# Reworking an antibody Fv against a TusA-family protein

The target is a sulfurtransferase TusA family protein from a Nitrospinota bacterium.

Target sequence: MVGQTPATIADKFIDISNEVCPMSFVLTKLAIEELADGQVLELVCGAGDPVRNISIQLKDEGHTIINVKREGEKHFRLQIRKNN

Starting Fv, with residues numbered sequentially along each chain: VH: EVQLVQSGAEVKKPGASVKVSCKASGFIFTDYGMHWVRQRPGQGLEWIGWINTRSGNTMFDPKFQGKARITVDASISTAYLELSRLRSDDTAVYYCSRQRLLYWGQGTLVTVSS VL: AVVMTQTPLSLPVTLGQPASISCKSSQSLVDDDGNIYLNWFQQRPGQSPKRLIYLLSKRDSGVPDRFSGSGSGTDFTLKISRVEAEDLGVYYCWQSLENQLTFGQGTKLEIK

This is the structural model for those sequences.
Amino acid sequence: MVGQTPATIADKFIDISNEVCPMSFVLTKLAIEELADGQVLELVCGAGDPVRNISIQLKDEGHTIINVKREGEKHFRLQIRKNN
Amino acid sequence: EVQLVQSGAEVKKPGASVKVSCKASGFIFTDYGMHWVRQRPGQGLEWIGWINTRSGNTMFDPKFQGKARITVDASISTAYLELSRLRSDDTAVYYCSRQRLLYWGQGTLVTVSS
Amino acid sequence: AVVMTQTPLSLPVTLGQPASISCKSSQSLVDDDGNIYLNWFQQRPGQSPKRLIYLLSKRDSGVPDRFSGSGSGTDFTLKISRVEAEDLGVYYCWQSLENQLTFGQGTKLEIK
Repeated sequence: MVGQTPATIADKFIDISNEVCPMSFVLTKLAIEELADGQVLELVCGAGDPVRNISIQLKDEGHTIINVKREGEKHFRLQIRKNN
Repeated sequence: EVQLVQSGAEVKKPGASVKVSCKASGFIFTDYGMHWVRQRPGQGLEWIGWINTRSGNTMFDPKFQGKARITVDASISTAYLELSRLRSDDTAVYYCSRQRLLYWGQGTLVTVSS
Repeated sequence: AVVMTQTPLSLPVTLGQPASISCKSSQSLVDDDGNIYLNWFQQRPGQSPKRLIYLLSKRDSGVPDRFSGSGSGTDFTLKISRVEAEDLGVYYCWQSLENQLTFGQGTKLEIK
């Protein structure tokens, strides 16, 4: 494949694209708390406010968003490394 | 409570294929990826590859590309490693492992001899 | 691929004495997050490998504080302050920075 950095291997997968706040954040927080520091959560969420809001919360809690990819018109796939 | 239980030992001749299973329990199978690692007699560890159990996408060490095949059957929470065109230096214990090698199966000895 | 090199490959020890194992990587294991993705396994005879140290110096749950990891971006050390009988076995360094996980050759810790 030309012109793409390979995605990082993820340790855990979650799809919150059908969830709304506060449940989307609760599920994300529970999933990332199951990981050890340095491990990677892969998360699918909605475009627009959902991806914006979850990104802000994850950064606020000290985690690193290491990859963001739009999937179709309605979704984003994020990879988040746990840093706490 | 996390358990990875692997299939029993295998004895194969050179040129044959083998399929090792790894049955998971104590967690939601499609929420975690699965790694395969081997350990040849008297030698260290070698990473074979990984599978995304939700999508079926795989990654391999280049040494195993085209040699190893990793698949899953989510309906029975089981991952598989298939090795083709076996050689005597494929004799090893093969492990499945979850979460960056945090949880390990008990290992499966595959012996390849004429 | 990141090459991991351990020394020594065999380490004779006396119980109650310290032990030190060296590991070197062909590339820096520091990521943009400031963490160093160097880990250590312990493998006791007849058992599956067990995570001992992750992110350079963090001990896994249940690992005694006589084990410590340290290092720089390419040079790493595992120390056991006082070797006990249950510490005998093989120790591997390995990196988890890149997708292709790679391991040192292992260091066998055995009684003199």

Everything said here about structure or binding is the output of a structure prediction model, and none of it has been measured in a laboratory.

## Heavy CDR-H2 and CDR-H3

Scoring of heavy R54K/R100S against the target places it about level with the current lead, which at this point is the starting design. In CDR-H2, heavy R54 lies against target F13, and the shorter K54 keeps only a marginal contact there. In CDR-H3, heavy R100 forms a salt bridge with target D11, while its backbone hydrogen-bonds to the same residue. It also sits near target R81, a like charge. S100 gives up the salt bridge but keeps the backbone bond and has a further hydrogen bond to D11. Perhaps a small polar group is enough to satisfy D11. The starting design stays the lead.

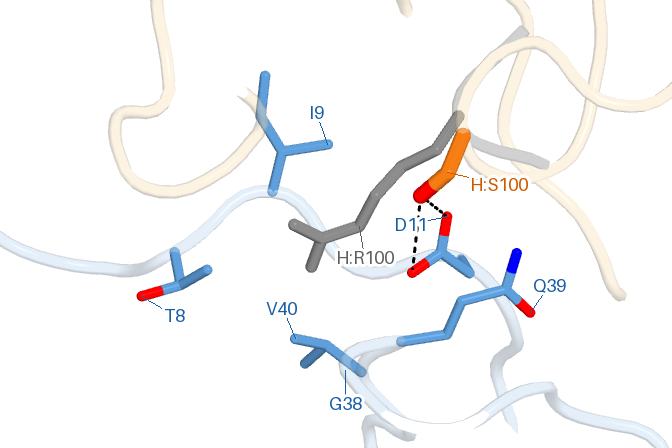
Close-up of heavy R100S, with the old side chain in gray, the new one in orange and target residues, including I9, D11 and Q39, in blue. Here and below, any dashes link polar atoms that lie close in one sampled model; the text follows the consensus of the predictions, so the two can differ.

## Light CDR-L1 and heavy CDR-H1

Assuming the binder acquires light N35K/Y37F, its complex with the target is predicted to be more stable. Both positions are in CDR-L1. Light N35 has only a glancing contact with target N83, whereas K35 forms a salt bridge with target D37 and rests against N83. Light Y37 touches target G38 and R81 and hydrogen-bonds to R81. F37 keeps the contacts and loses that bond. The likeliest reason for the gain is the new pairing of opposite charges at D37, although the two replacements are not tested apart. This variant becomes the current lead.

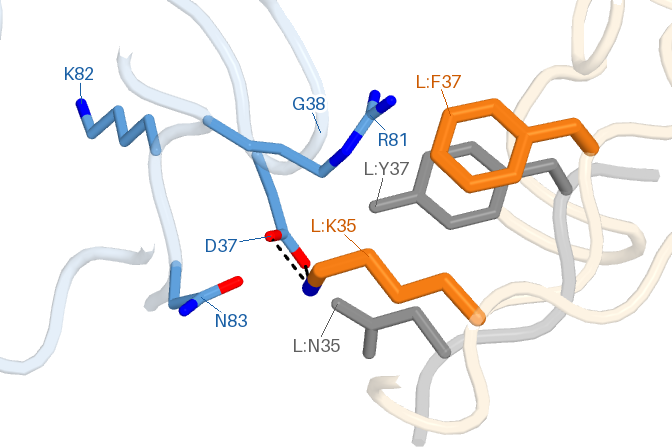
Close-up of light N35K and Y37F, with target D37, G38, R81 and N83.

In terms of binding the target, heavy D31E presumably makes the binder about on par with the current lead. Heavy D31, in CDR-H1, has a salt bridge to target K12 and a backbone-to-backbone hydrogen bond with target F13. E31 keeps both. It also comes near target E34, a like charge, and heavy R54 loses its contact with F13. The unchanged charge probably explains why so little moves. The lead keeps D31.

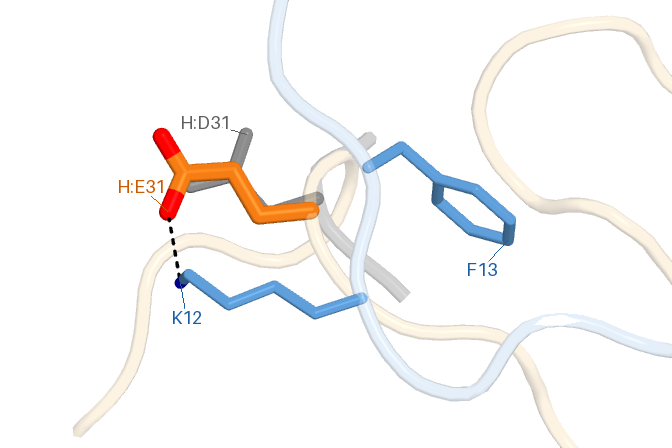
Close-up of heavy D31E, with target K12 and F13.

The predicted outcome of light D33E/F37V is a large loss of binding to the target. Light D33 hydrogen-bonds to target T64 and touches it; E33 keeps the touch but not the bond. Light F37 lies on target G38 and R81, while V37 has only a slight contact with R81. The disturbance spreads: light K35 loses its salt bridge with D37, and light N99 loses a hydrogen bond to the backbone of target I9. A smaller, non-aromatic side chain at 37 may cover R81 poorly, but the two replacements can't be separated. Neither is carried forward.

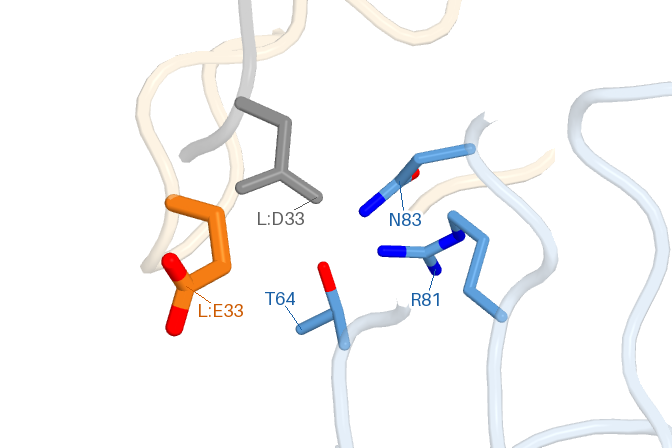
Close-up of light D33E, with target T64, R81 and N83.

## Heavy CDR-H3 and light CDR-L3

Consider heavy R100Q. Relative to the current lead, the affinity of this binder for the target is predicted to be raised. In the lead, R100 has a salt bridge with target D11 and a side-chain hydrogen bond to the backbone of target I9. Q100 gives up both. In return it has two hydrogen bonds to D11, one of them from its own backbone, another to the backbone of target G38, and contact with target Q39. A neutral, polar side chain seems able to serve this mixed surface without a charge. Light K35 also gains a hydrogen bond to N83. The variant is the new lead.

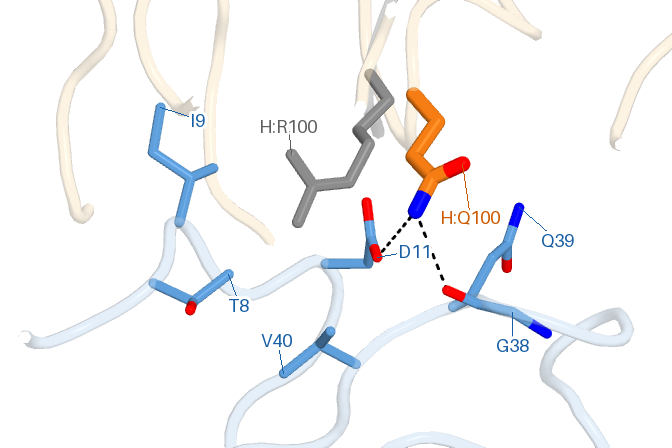
Close-up of heavy R100Q, with target I9, D11, G38 and Q39.

Scoring of light Y54F/N99H against the target places it far below the current lead. Light Y54, a framework residue, touches target A36, and F54 does the same. Light N99, in CDR-L3, changes much more: its side chain hydrogen-bonds to the backbone of target A7 and I9 and lies against T8 and I9, whereas H99 keeps only the contact with I9. The lost hydrogen bonds are the natural suspect, though the pair was modelled only together. The lead stands.

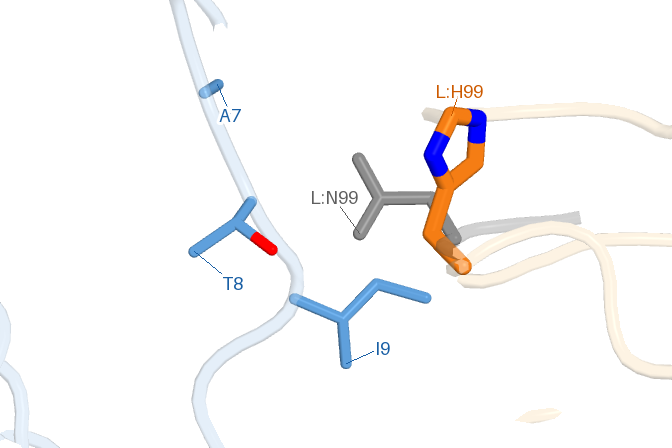
Close-up of light N99H, with target A7, T8 and I9.

Assuming the binder acquires light L97Y, the complex with the target is expected to be about as stable as before. Light L97 is in CDR-L3 but has no lasting contact with the target, and Y97 has none either. The only listed change is elsewhere, where light F37 loses its contact with target G38. A side chain that doesn't reach the target would be expected to matter little. L97 stays for now.

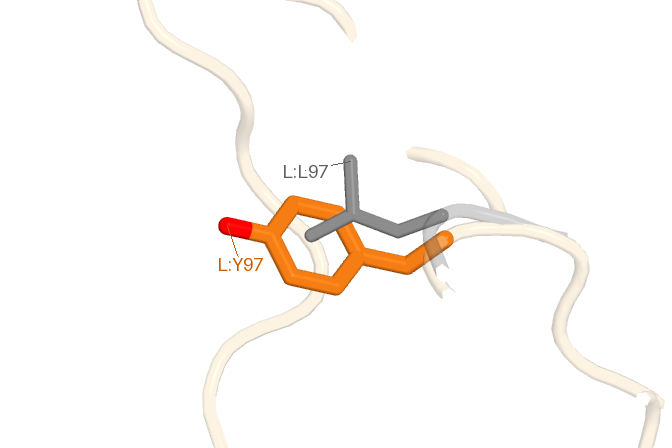
Close-up of light L97Y, where no target residue is close enough to be drawn.

## Light CDR-L1 and CDR-L2, then heavy CDR-H1

In terms of binding the target, light K35Q/L55R presumably makes the binder far inferior to the current lead. Light K35 has its salt bridge with target D37, a hydrogen bond to N83 and contacts with G38 and R81. Light L55, in CDR-L2, also lies against D37. The model can't place Q35 or R55 with any confidence, so their new contacts can't be read. Q35 does lack the positive charge that paired with D37, which may be part of the loss. The lead keeps K35 and L55.

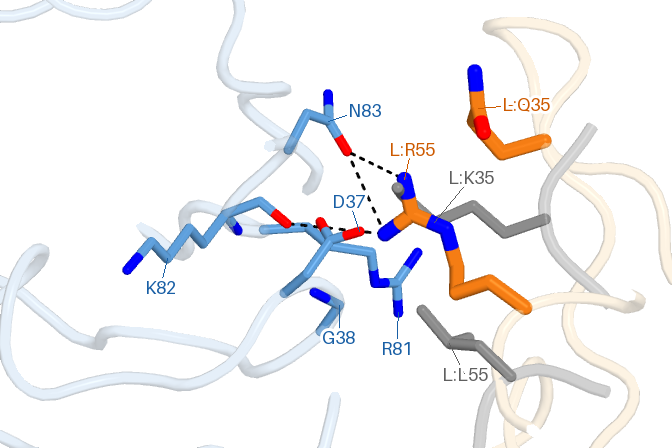
Close-up of light K35Q and L55R, with target D37, G38, R81 and N83.

The predicted outcome of heavy Y32W/light L97Y is a gain in binding to the target. Heavy Y32, in CDR-H1, hydrogen-bonds to target K12 and E34 and lies against K12. W32 loses those bonds but spreads over D11, K12, E34 and L35. Nearby, the backbone of heavy G33 now hydrogen-bonds with that of D11, and the side chain of heavy Q99 with the backbone of E34. Since L97Y alone made no real difference on this same lead, the gain probably belongs to Y32W, whose larger aromatic surface covers more of the target. Both replacements carry forward.

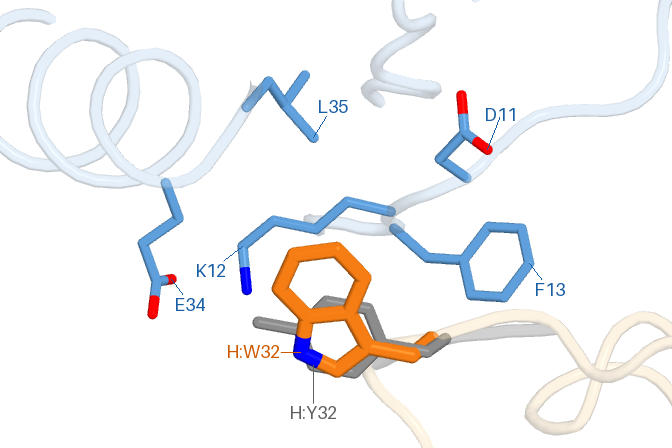
Close-up of heavy Y32W, with target D11, K12, E34 and L35.

## Heavy CDR-H3 and light CDR-L3 together

Consider heavy Q99R/light N99F. Relative to the current lead, the affinity of this binder for the target is predicted to be much lowered. Heavy Q99 hydrogen-bonds to the backbone of target E34 and to target Q39, which it also touches. R99 keeps only the bond to E34. Light F99 still touches target I9 but loses T8 and both backbone hydrogen bonds, which a phenylalanine side chain cannot form. Heavy Q100 also loses its backbone bond to D11. Each replacement costs contacts, and their shares are unknown. The lead is unchanged.

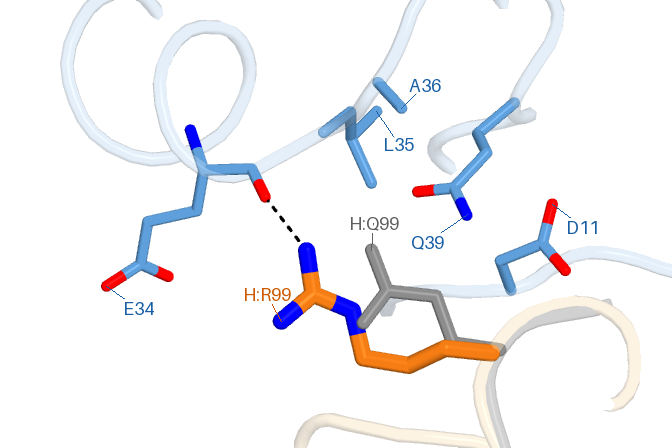
Close-up of heavy Q99R, with target D11, E34, A36 and Q39.

Scoring of heavy Q100D against the target places it far below the current lead. Q100 bonds to target D11 and touches both D11 and Q39. D100 has no reliably modelled position, so there are no new contacts to compare. The simplest inference is charge: an aspartate here would face another aspartate, D11, and the two should repel. Q100 remains.

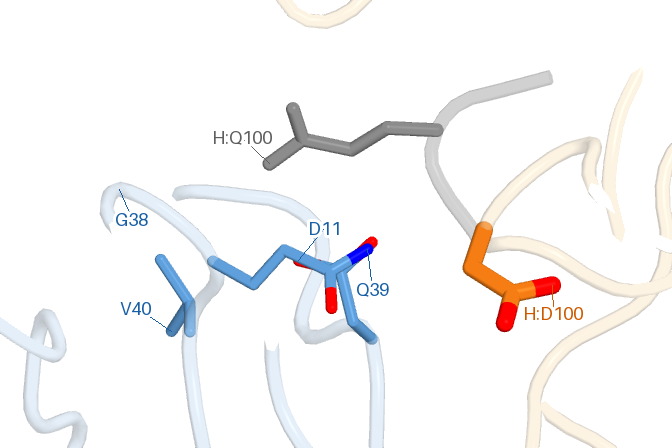
Close-up of heavy Q100D, with target D11, G38 and Q39.

## Heavy CDR-H1 and the CDR-H3 and CDR-L3 contacts

Assuming the binder acquires heavy D31Y, the complex with the target is predicted to be less stable. D31 contributes a salt bridge with target K12 and a backbone-to-backbone hydrogen bond with target F13. Y31 keeps the backbone bond only. Heavy W32 loses its contact with D11 as well, and light K35 its contact with N83. Losing the negative charge opposite K12 is the likely cause. D31 stays.

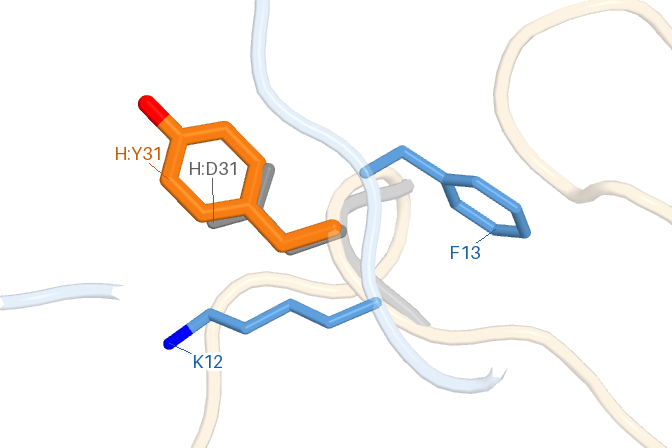
Close-up of heavy D31Y, with target K12 and F13.

In terms of binding the target, heavy T30M/Q99W presumably makes the binder inferior to the current lead. Heavy T30 only grazes target F13, and so does M30. At 99, tryptophan touches target L35, A36 and Q39 but gives up the hydrogen bonds to Q39 and the backbone of E34. Heavy Q100 loses both of its bonds to D11. The added bulk probably doesn't repay the lost polar contacts, though T30M can't be fully excluded. The lead keeps T30 and Q99.

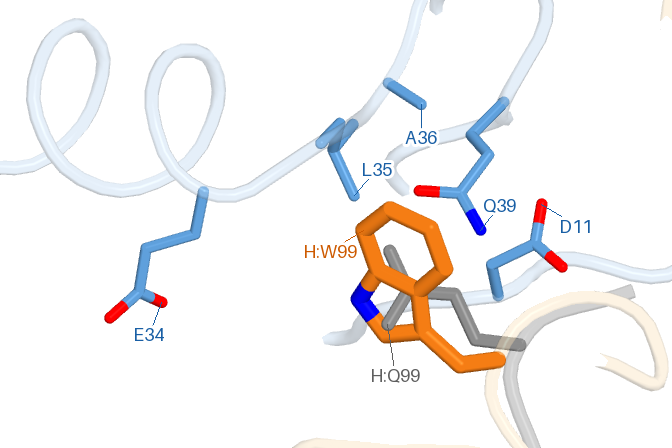
Close-up of heavy Q99W, with target E34, L35, A36 and Q39.

The predicted outcome of light L55G/N99G is a large loss of binding to the target. Without a side chain, G55 no longer reaches target D37. G99 has only a faint contact with I9, and the hydrogen bonds to the backbone of A7 and I9 are gone. Light K35 also loses its contacts with G38 and R81, while light F37 regains G38. Glycine simply has nothing with which to replace either side chain, and the blame can't be divided. Neither replacement is kept.

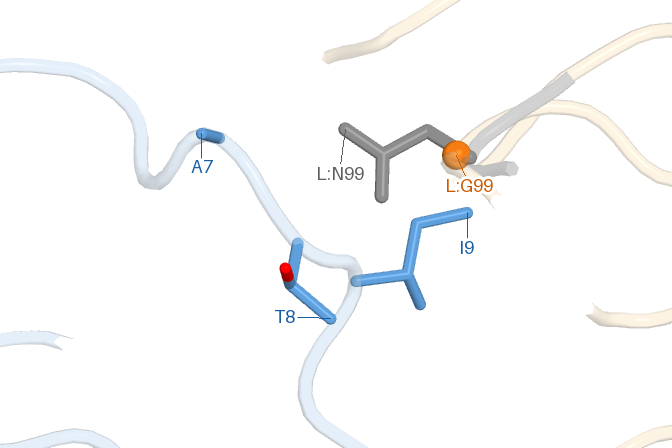
Close-up of light N99G, with target A7, T8 and I9.

## Heavy CDR-H3 and light CDR-L1, with CDR-H1

Consider heavy Q100K. Relative to the current lead, the affinity of this binder for the target is predicted to be neither raised nor lowered to any real extent. K100 exchanges a hydrogen bond to target D11 for a salt bridge with it, keeps the backbone bond, and loses contact with Q39. Heavy H35 loses its contact with I9, while light F37 gains one with G38. The charge pairing may offset what is lost. Q100 stays in the lead.

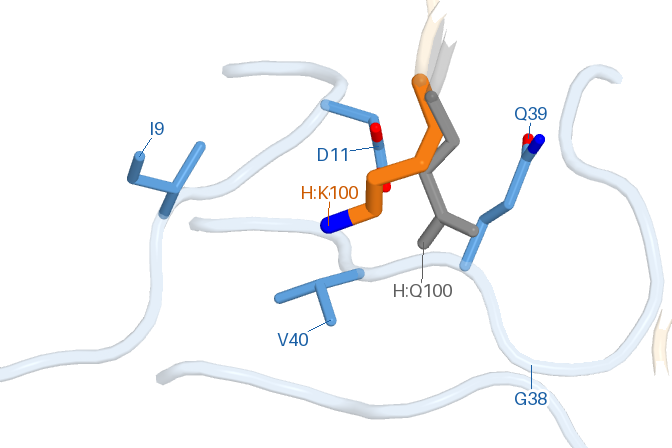
Close-up of heavy Q100K, with target I9, D11, G38 and Q39.

Scoring of light D31G/K35G against the target places it below the current lead. Light D31 has a salt bridge with target R81, and light K35 has one with target D37, plus contacts with G38, R81 and N83. Neither glycine has a lasting contact with the target. Light D33 also loses its hydrogen bond to T64. Removing two charge pairs at once is a reasonable explanation, with no way to weigh one against the other. Both charged residues stay.

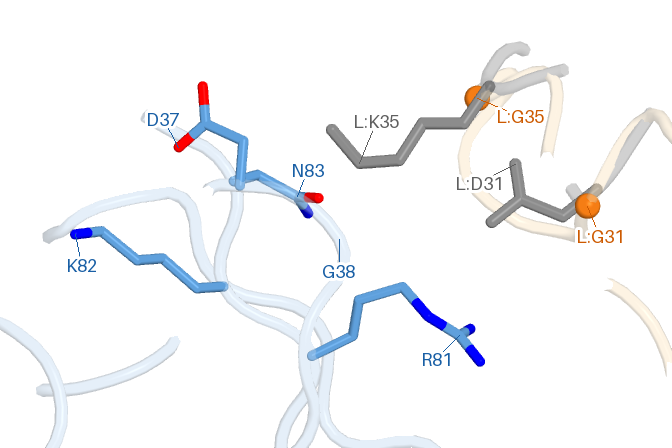
Close-up of light D31G and K35G, with target D37, G38, R81 and N83.

Assuming the binder acquires heavy D31I/light F37L, the complex with the target is predicted to be far less stable. Heavy I31 keeps the backbone bond to F13 but cannot form the salt bridge with K12. Light L37 still touches target R81, yet its neighbor K35 loses the salt bridge with D37 and its contacts with G38 and R81. The missing charge at heavy 31 probably contributes, but the role of F37L stays open. The lead is unchanged.

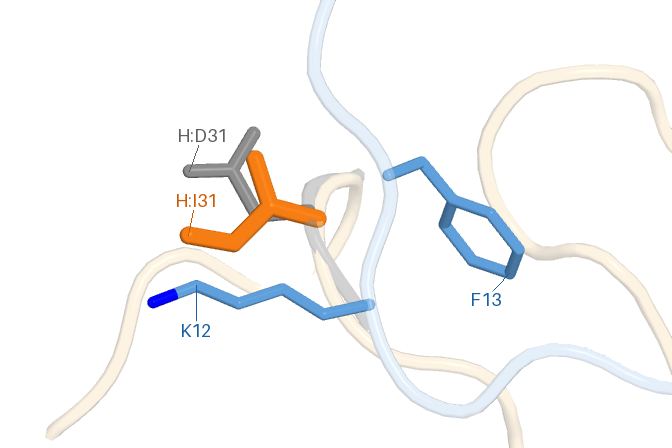
Close-up of heavy D31I, with target K12 and F13.

In terms of binding the target, heavy Q100R/light F37Q presumably makes the binder inferior to the current lead. R100 has a salt bridge with target D11 and a hydrogen bond to the backbone of I9, but loses Q39. Light Q37 has only a weak contact with G38 and R81, and K35 loses its contacts with G38, R81 and N83. Swapping an aromatic ring for a polar chain at 37 may be part of the problem, though neither replacement is tested alone. Neither is adopted.

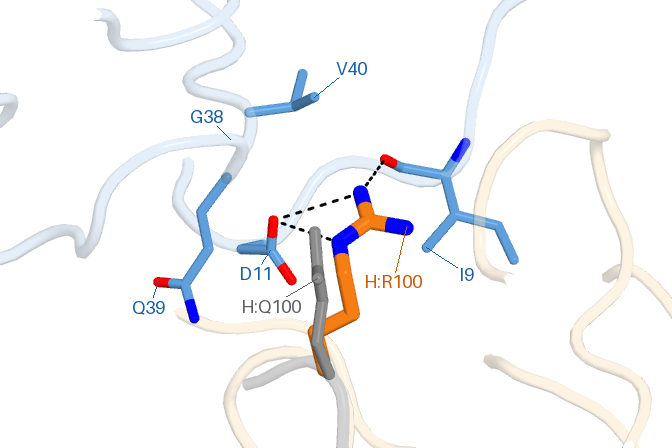
Close-up of heavy Q100R, with target I9, D11, G38 and Q39.

The best design overall is therefore the variant that introduced heavy Y32W/light L97Y, which also carries heavy R100Q and light N35K/Y37F. It is predicted to bind far better than the starting design.

Final design: VH: EVQLVQSGAEVKKPGASVKVSCKASGFIFTDWGMHWVRQRPGQGLEWIGWINTRSGNTMFDPKFQGKARITVDASISTAYLELSRLRSDDTAVYYCSRQQLLYWGQGTLVTVSS VL: AVVMTQTPLSLPVTLGQPASISCKSSQSLVDDDGKIFLNWFQQRPGQSPKRLIYLLSKRDSGVPDRFSGSGSGTDFTLKISRVEAEDLGVYYCWQSYENQLTFGQGTKLEIK

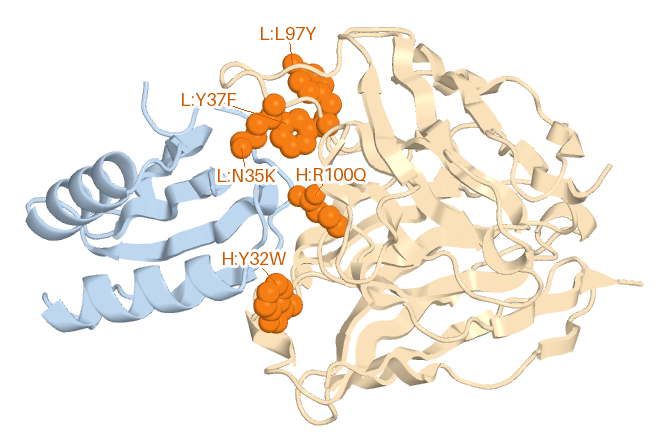
The whole final complex, with the target in pale blue, the binder in pale orange and the side chains that differ from the start as orange spheres.

## What this target wants from a binder

On the heavy chain, the predictions favor an acidic residue at 31 to face target K12; aspartate and glutamate come out about equal, and tyrosine is worse. At 32 they favor a broad aromatic, with tryptophan ahead of tyrosine. Position 99 appears to want glutamine's hydrogen bonds to Q39 and the backbone of E34, though its replacements were only tried alongside others. At 100, next to D11, glutamine does best, lysine matches it, and a negative charge should be avoided.

On the light chain, the predictions favor lysine at 35, opposite D37, and an aromatic at 37, against R81. Every variant that moves away from either one scores worse, but always with a second replacement present. Asparagine at 99 looks valuable for its hydrogen bonds to the backbone of A7 and I9: histidine, phenylalanine and glycine all coincide with large losses, again never alone. L55, D31 and D33 are best left as they are, with the same doubt. Position 97 doesn't reach the target and can probably vary more freely.